# Designing a minibinder for Dendrolimus chemosensory protein 16

The surface that the binder covers on chemosensory protein 16 from Dendrolimus is a patch of helices and connecting loops, where hydrophobic side chains lie among charged and polar ones. The binder is a helical miniprotein of 92 residues. All the structures and binding effects described here come from prediction, not from laboratory measurement.

Target sequence: MKFVVVMVVIAVAAARPGNPYEKFDSLDVDEVISNSKLTTALLNCMVGEGKCTPEGTDLKNLAPGAVQNKCADCTPEQKTKAAKFMRAARKDYTELFNKIVKIHDPNNEHTAELEEFLSQN

Starting binder: SEERRREAFEIRQEMLDRAESLDDDDFADLLFSYLLHVKGYGLSEEDRREIDERMVASARRSGNAEELLDLVREGPVDDELLRLAEEAVAAQ

Computed backbone of the complex, before any changes:
């Protein structure tokens, strides 16, 4: 009989309603994108082809807004961070980036919004 | 403040617990958590050093010191963690 794997439940400080992006406000995006092993692991989590930590799952759950509606719920600083990460992913991890977009925009209905978001932020 | 001290303690404990059971598959995941919770939150140097030492010790016990070094060397996320990982590989 196999014992249940104990999942470490990270106690998340209660996120305030209305802005799920706030937990990434302290993140230095340049530190993430400069590390290819780290970036690849995060992108694999986001496509569903890799392990996700709670933090990676939170990032994955933010992808729909960034792909579909120009991060409508983001502050300007949060838009800048998201667009910077996504531009780096599109440039250097093109196949994974395209998979993420396909997951959240399978019918290409938001291509113009996505391009506008990435160019304007 | 009492709330900030409680939050710092919880972050420290959680990072120590996760660092204790590292293997090849977890290094990049833990590094993301490190950037967000340890570095971004701004834990004390003492707490950060303890987490760094636990990560390196765990990597050494699992035979993964070189994998940890390769990860943290690629993008400089913390000079002390990099230095500890370099020392661990050199001591092999």
């Amino acid at each position: 009989m196999k014992f249940v794997v104990v999942m470490v439940v990270i106690a998340v400080a209660a996120a305030r309603p209305g802005n799920p992006y706030e937990k990434f406000d302290s993140l230095d995006v340049d530190e993430v994108i400069s590390n290819s092993k780290l970036t690849t692991a995060l992108l694999n989590c986001m496509v569903g082809e890799g392990k996700c930590t709670p933090e990676g799952t939170d990032l994955k759950n933010l992808a729909p807004g960034a792909v579909q509606n120009k991060c409508a719920d983001c502050t300007p600083e949060q838009k800048t961070k998201a667009a910077k990460f996504m531009r780096a992913a599109r440039k250097d991890y093109t196949e994974l980036f395209n998979k993420i977009v396909k997951i959240h925009d399978p019918n290409n209905e938001h291509t113009a919004e996505l391009e506008e978001f990435l160019s304007q932020n | 403040s009492e709330e900030r001290r409680r939050e710092a303690f919880e972050i420290r404990q959680e990072m120590l617990d996760r660092a204790e059971s590292l293997d090849d598959d977890d290094f990049a995941d833990l590094l993301f958590s490190y950037l967000l919770h340890v570095k971004g939150y701004g834990l004390s140097e003492e707490d950060r050093r303890e987490i760094d030492e636990r990560m390196v010790a765990s990597a050494r016990r699992s035979g993964n010191a070189e994998e940890l070094l390769d990860l943290v060397r690629e993008g400089p996320v913390d000079d002390e963690l990099l230095r500890l990982a370099e020392e661990a590989v050199a001591a092999q």

The binder's second helix makes most of the initial contacts, with its F32 lying against the target's F24, L27, V32, L38, L42 and E55. Around it, the binder's R18, D26 and K39 form salt bridges with the target's E55, K51 and E31, respectively. The fourth helix reaches the target's N35, S36 and K37.

Every mutation is in the binder. Each mutant is made from the running best and compared with it, beginning with the starting design.

## F32->L/K39->R

F32 rests on the target's hydrophobic patch, and K39 pairs with the target's E31. What is the predicted verdict on a smaller hydrophobic residue at one position and a different positive residue at the other?

Highly detrimental. The model cannot place this mutant on the target with confidence. Leucine may fill too little of the space that the aromatic ring occupies, but the arginine could also be responsible.

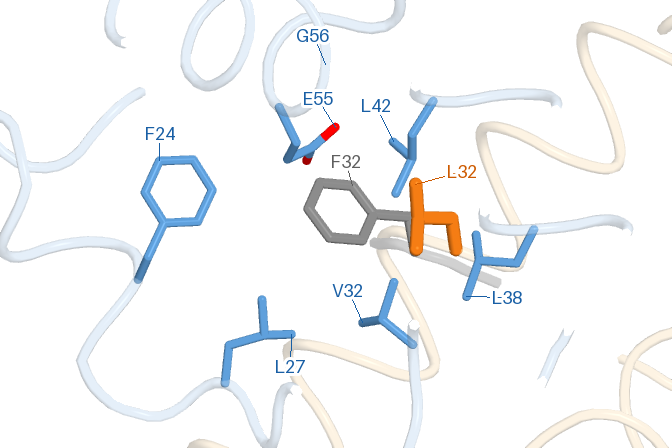
F32->L overlaid on the earlier pose near target F24, L27, V32, L38 and L42, with the old side chain gray, the new one orange and target residues blue. Only one of the repeated predictions is pictured each time, with dashes for its possible hydrogen bonds; the text counts only contacts that most of the models share.

## D29->N

D29, on the second helix, lies against the target's T53. In your opinion, does trading its charge for an amide push the predicted affinity up or down?

Up, and this mutant becomes the running best. N29 stays against T53 and adds a hydrogen bond to the backbone of the target's K51, although the binder's F32 loses contact with target L38. Asparagine can donate a hydrogen bond where charged aspartate cannot, and a neutral residue probably sits more comfortably beside the target's hydrophobic patch.

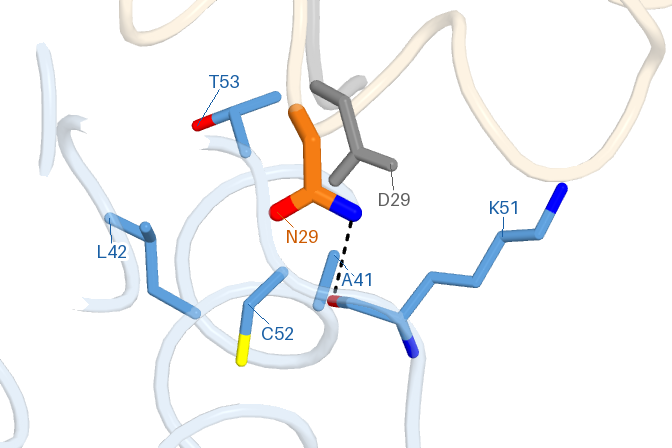
D29->N beside target A41, L42, K51, C52 and T53.

## S33->L/L36->M

S33 hydrogen-bonds to the target's E55. L36 touches target F24, L27 and E55, and has a backbone hydrogen bond with target S26. Can you tell me if these mutations compromise modelled binding?

Yes, severely. L33 merely leans on E55, and the binder's H37 also loses its hydrogen bond to that residue. M36 keeps F24, L27 and S26 but no longer touches E55. Depriving a carboxylate of polar partners is a plausible cost, though the two mutations cannot be judged separately here.

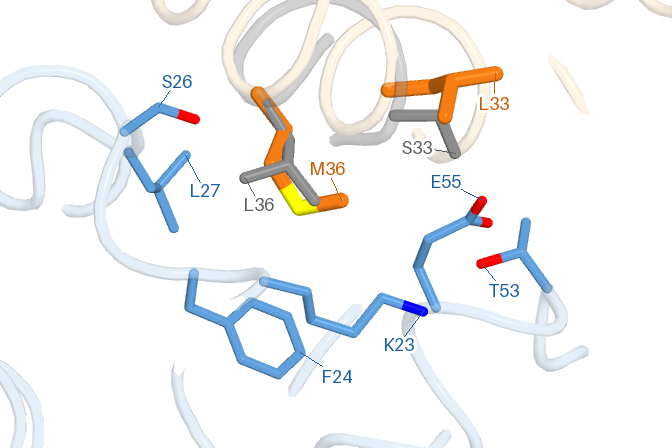
S33->L/L36->M near target F24, S26, L27 and E55.

## D23->N/F32->D/L36->M

D23, in a binder loop, grazes the target's K51, while F32 and L36 both contact target F24, L27 and E55. Is predicted binding impaired by changing all three?

Yes, badly, and no reliable complex emerges. Aspartate at position 32 would put a negative charge among hydrophobic residues and close to target E55. That makes it a natural suspect, but the other mutations may contribute.

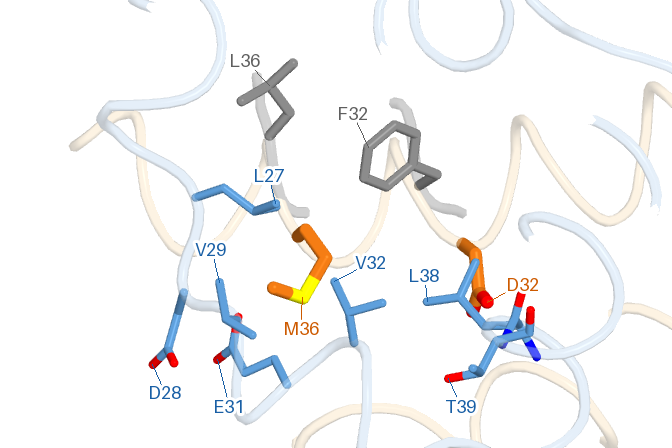
F32->D/L36->M overlaid on the earlier pose, with target L27, E31, V32 and L38.

## H37->Y/E74->A

H37 lies against the target's E55 and hydrogen-bonds to it. E74, on the fourth helix, hydrogen-bonds to target S36 and touches target K37. What verdict do you expect from the model?

Neutral, so the running best stays. Y37 preserves both interactions with E55, as suits another ring that can donate a hydrogen bond. A74 gives up the glutamate's contacts and rests against target N35. The bond to S36 appears dispensable, unless the two mutations offset each other.

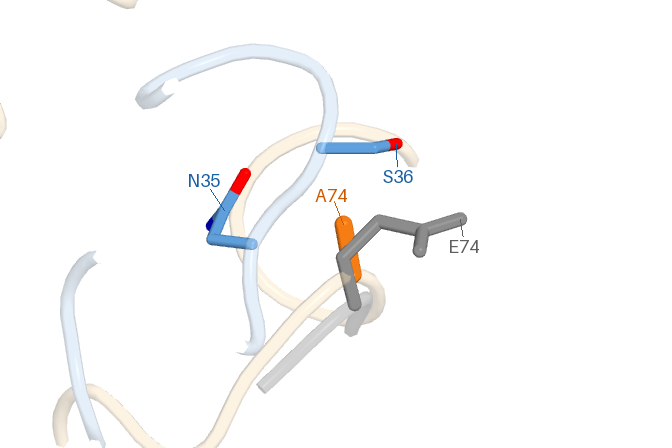
E74->A near target N35 and S36, with the old binder overlaid on the new pose.

## R4->E/E74->D

R4, on the first helix, has no lasting contact with the target, while E74 meets target S36 and K37. Would you say that reversing one charge and shortening the other side chain moves computed affinity up or down?

Down. Yet D74 hydrogen-bonds to target S36 and to the backbones of S36 and K37, and it touches N35. The binder's F32 even regains target L38, while E4 stays clear of the interface. The contacts do not explain the decline, a reminder that extra hydrogen bonds need not mean a better design.

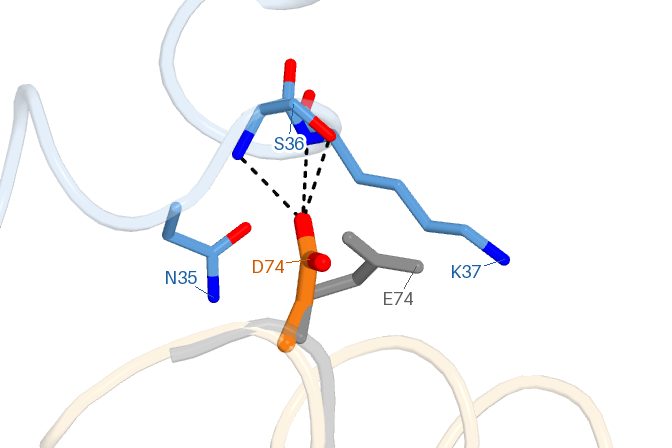
E74->D beside target N35, S36 and K37.

## M15->R/S33->L/L36->M

M15, on the first helix, makes no consistent target contact. S33 bonds to the target's E55, and L36 lies against target F24, L27 and E55. Does this combination compromise binding in the prediction?

Yes, greatly, and the binder's placement becomes uncertain. S33->L/L36->M already fares poorly as a pair, and adding the arginine does not rescue it.

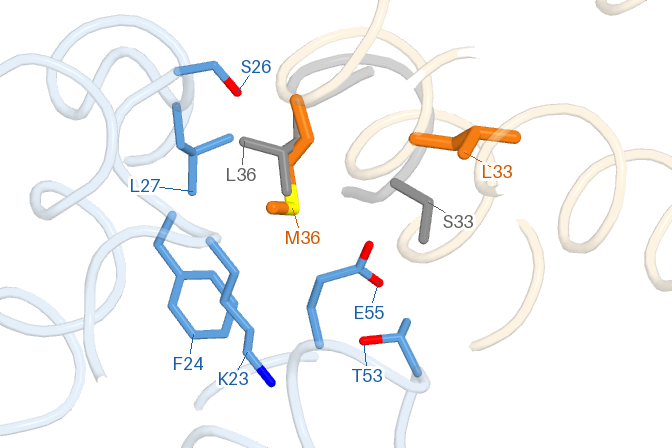
S33->L/L36->M with target K23, F24, L27, T53 and E55.

## N29->L/L36->I

N29 hydrogen-bonds to the backbone of target K51 and touches target T53. L36 contacts target F24, L27 and E55, with a backbone bond to S26. Is modelled binding impaired by these replacements?

Not at all; it is enhanced, and this mutant becomes the running best. L29 gives up the hydrogen bond but nestles against target A41, L42, K51, C52 and T53. I36 keeps F24 and E55 while losing L27 and S26, and the binder's L35 loses target V32.

The likeliest explanation is that leucine at position 29 covers nonpolar surface that the polar residues leave unfilled. Because both mutations arrive together, that credit remains an inference.

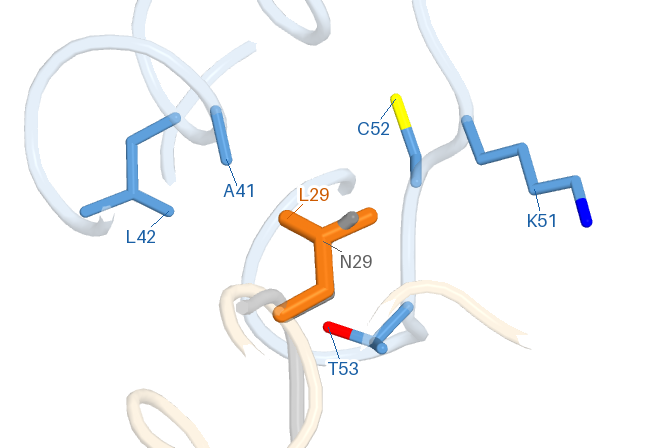
N29->L among target A41, L42, K51, C52 and T53.

## L22->A/E74->A/V77->I

L22 and V77 sit in binder loops, the first without a steady target partner and the second just brushing target N35. E74 hydrogen-bonds to target S36 and touches N35 and K37. What is the computed verdict on this trio?

Beneficial, and all three mutations are carried forward in the new running best. A22 stays away from the target, A74 only skims target S34 and N35, and I77 lightly touches target E31 and N35. The binder's D70 now lies against target K37. The fourth helix may settle a little differently, but these modest contacts do not clearly explain the gain or single out one mutation.

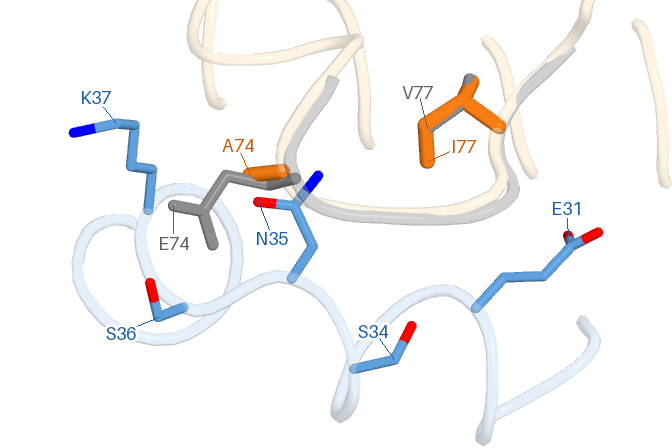
E74->A/V77->I near target E31, S34, N35, S36 and K37.

## Q13->N/E45->A

Q13 is on the first helix and E45 on the third, and neither contacts the target consistently. Which way do you think these mutations push predicted affinity?

Sharply down, with no dependable binding arrangement. The interface offers no explanation. Asparagine is less suited to helices than glutamine, so an effect on the binder's own fold is possible, but that is speculation.

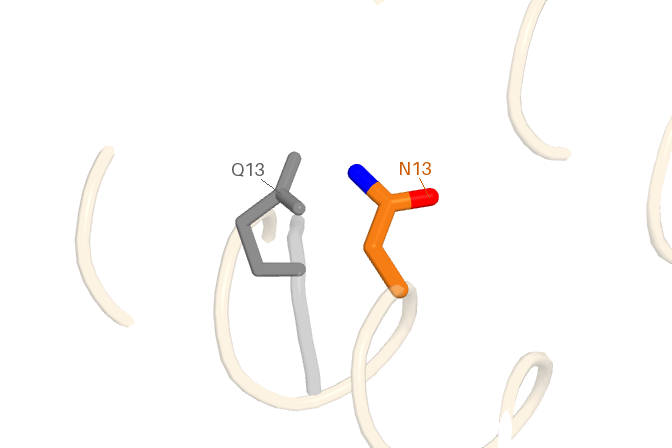
Q13->N overlaid on the earlier pose, with no target residue near enough to draw.

## L71->I

L71, on the fourth helix, has a backbone hydrogen bond with target N35 and rests against target K37. Can you tell me if its isomer compromises predicted binding?

Yes, heavily. I71 has no stable contact with the target. Elsewhere, the binder's L29 loses target L42 and C52, and its R18 loses target P54. Isoleucine branches closer to the backbone than leucine, which may disturb how this helix packs and, through it, how the whole binder sits.

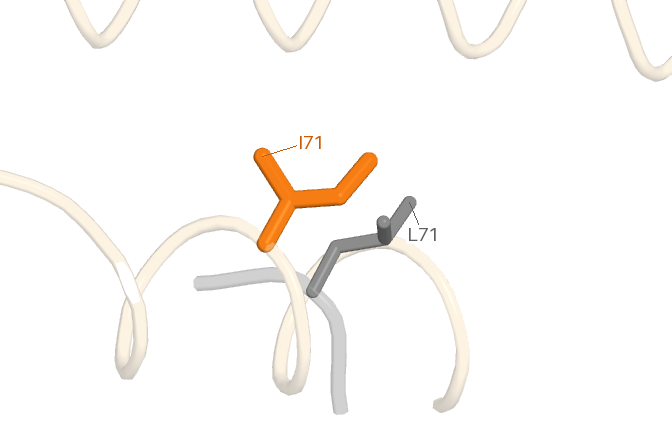
L71->I with the old binder overlaid on the new pose and no target residue in drawing range.

## S33->L/I36->M/L71->I

S33 bonds to target E55, I36 lies against target K23, F24 and E55, and L71 meets target N35 and K37. Is computed binding impaired when all three change?

Yes, drastically, and the model settles on no trustworthy complex. L71->I is costly alone, so this result says little about the other two mutations.

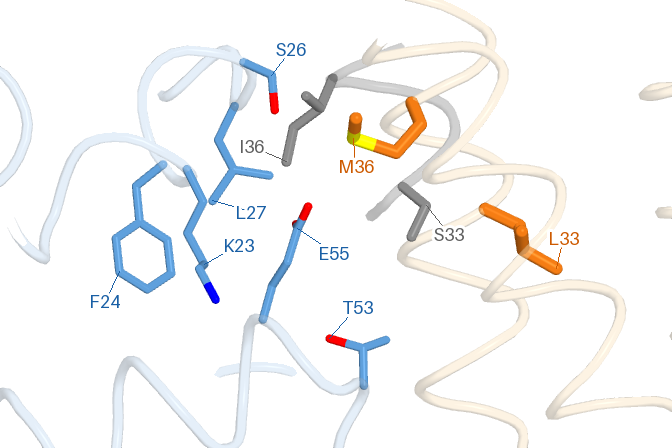
S33->L/I36->M near target K23, F24, L27 and E55.

## I36->M

Here only I36 changes, at its site against the target's K23, F24 and E55. What is the model's verdict on methionine?

Strongly detrimental, leaving the binder without a well-defined position on the target. This isolates a mutation that had only appeared in company. Leucine and isoleucine both serve here, so hydrophobicity alone seems insufficient: the site probably prefers a compact, branched side chain to a long, flexible one.

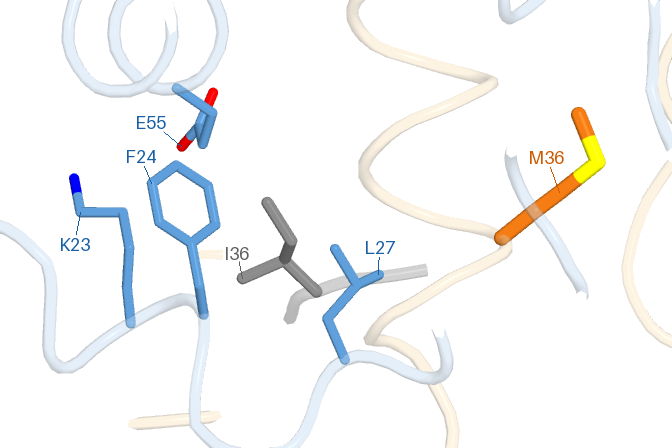
I36->M overlaid on the earlier pose beside target K23, F24, L27 and E55.

## L29->N/S33->L/L71->I

L29 fits among target A41, L42, K51, C52 and T53. S33 bonds to target E55, and L71 contacts target N35 and K37. Do you expect the modelled affinity to go up or down?

Far down, and no convincing complex is found. The mutant presumably sacrifices both leucine's packing at position 29 and serine's hydrogen bond, but L71->I could account for the drop by itself.

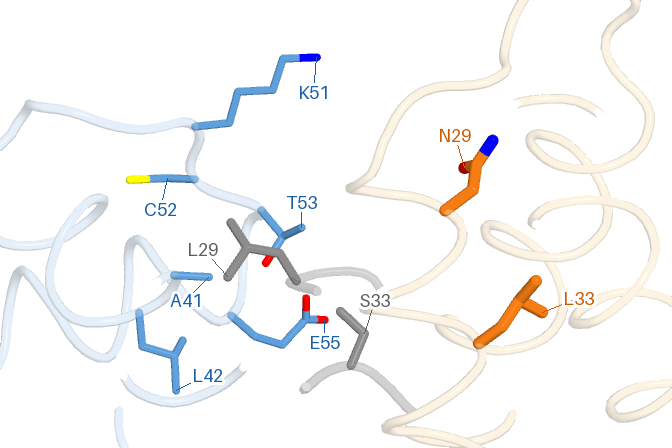
L29->N/S33->L overlaid on the earlier pose, with target A41, L42, K51, T53 and E55.

## M15->R/L29->N/L71->I

M15 has no regular target partner, L29 lies in the site between target L42 and T53, and L71 meets target N35 and K37. Would you say this set compromises predicted binding?

Yes, by a wide margin. R15 finds no partner, and N29 returns to target T53 and the K51 backbone. The binder's K39 gains packing against target E31, but its R18 loses both target P54 and the salt bridge to E55.

I71 keeps the leucine's contacts this time, so isoleucine does not always break them. The reduced packing at position 29 and the lost salt bridge may both contribute.

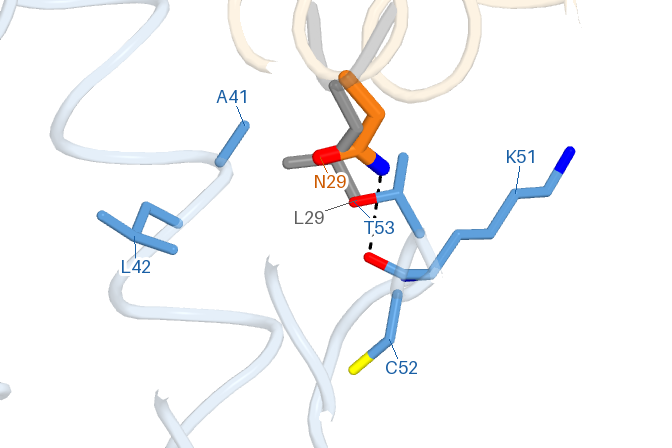
L29->N beside target A41, L42, K51, C52 and T53.

## A28->V

A28, on the second helix, makes only glancing contact with target K37, L38 and A41. Is binding impaired in the model by a larger side chain here?

Yes, it is impaired. V28 does pack against L38 and A41, but the binder's D70 loses target K37. Valine may crowd a tight gap, and it also favors helices less than alanine does.

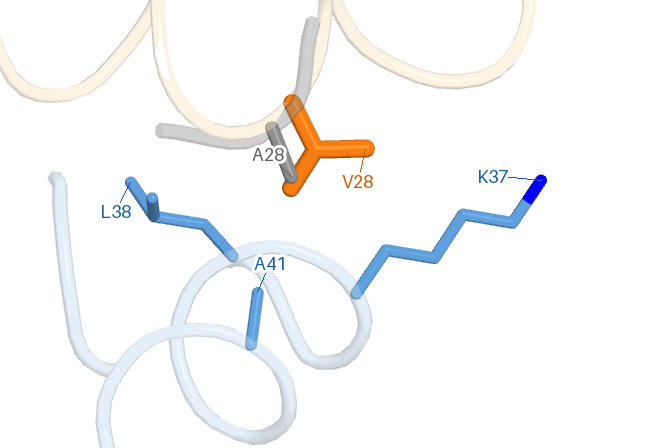
A28->V facing target K37, L38 and A41.

## M15->R/I36->M/H37->Y

M15 lacks a persistent target contact, I36 touches target K23, F24 and E55, and H37 hydrogen-bonds to E55. What is the predicted verdict on these mutations?

Very detrimental, with the binding arrangement left unresolved. I36->M does this alone, so neither the arginine nor the tyrosine can be blamed on this evidence.

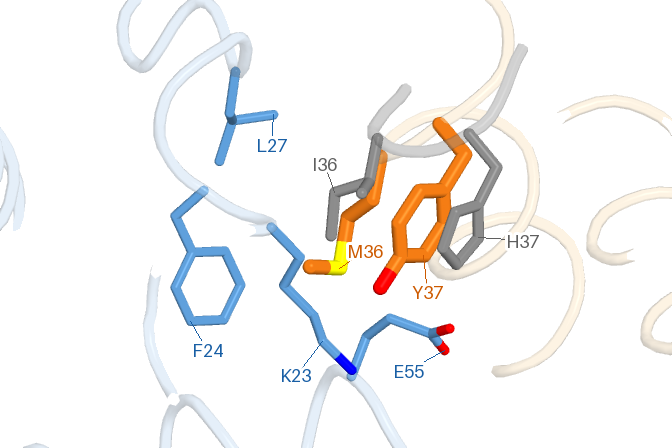
I36->M/H37->Y overlaid on the earlier pose near target K23, F24, L27 and E55.

## What this target wants from a binder

The best design overall is the one produced by L22->A/E74->A/V77->I. Relative to the start, it carries L22->A/D29->L/L36->I/E74->A/V77->I. It is predicted to bind far better, and its interface is modelled with confidence.

Final binder: SEERRREAFEIRQEMLDRAESADDDDFALLLFSYLIHVKGYGLSEEDRREIDERMVASARRSGNAEELLDLVRAGPIDDELLRLAEEAVAAQ

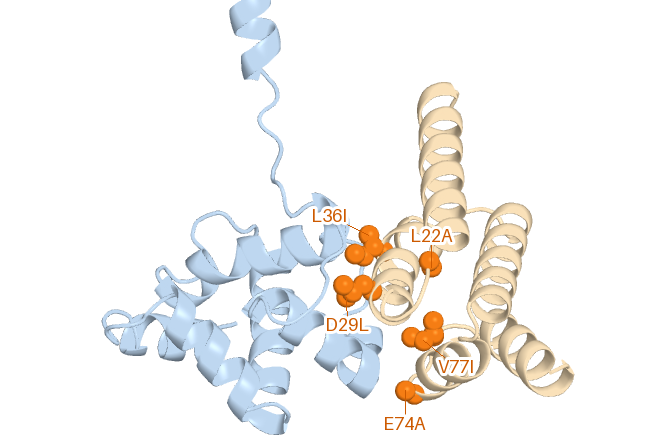
The whole final complex, with the target pale blue, the binder pale orange and side chains that differ from the start as orange spheres.

The predictions favor a hydrophobic face on the binder's second helix. Position 32 carries an aromatic ring against target F24, L27, V32, L38 and L42, although its replacements were never tested alone. Position 29 does better uncharged, and the best design uses leucine to reach target A41, L42 and C52. Position 36 suits isoleucine or leucine against target F24, while position 28 does better as alanine than as valine.

Around that face, the favored designs keep polar partners for the target's charges. The binder's R18, S33 and H37 engage target E55, with tyrosine apparently tolerated at position 37, while its D26 pairs with target K51 and its K39 with target E31. On the fourth helix, leucine is preferred at position 71 beside target N35 and K37, whereas position 74 seems to need no hydrogen bond.

The clearest changes to avoid are methionine at 36, isoleucine at 71 and valine at 28, each of which weakens predicted binding by itself. Leucine at 33 and leucine or aspartate at 32 appear only in poorly faring combinations. Even positions away from the target deserve care, since the predictions can fall sharply when no contacting residue has changed.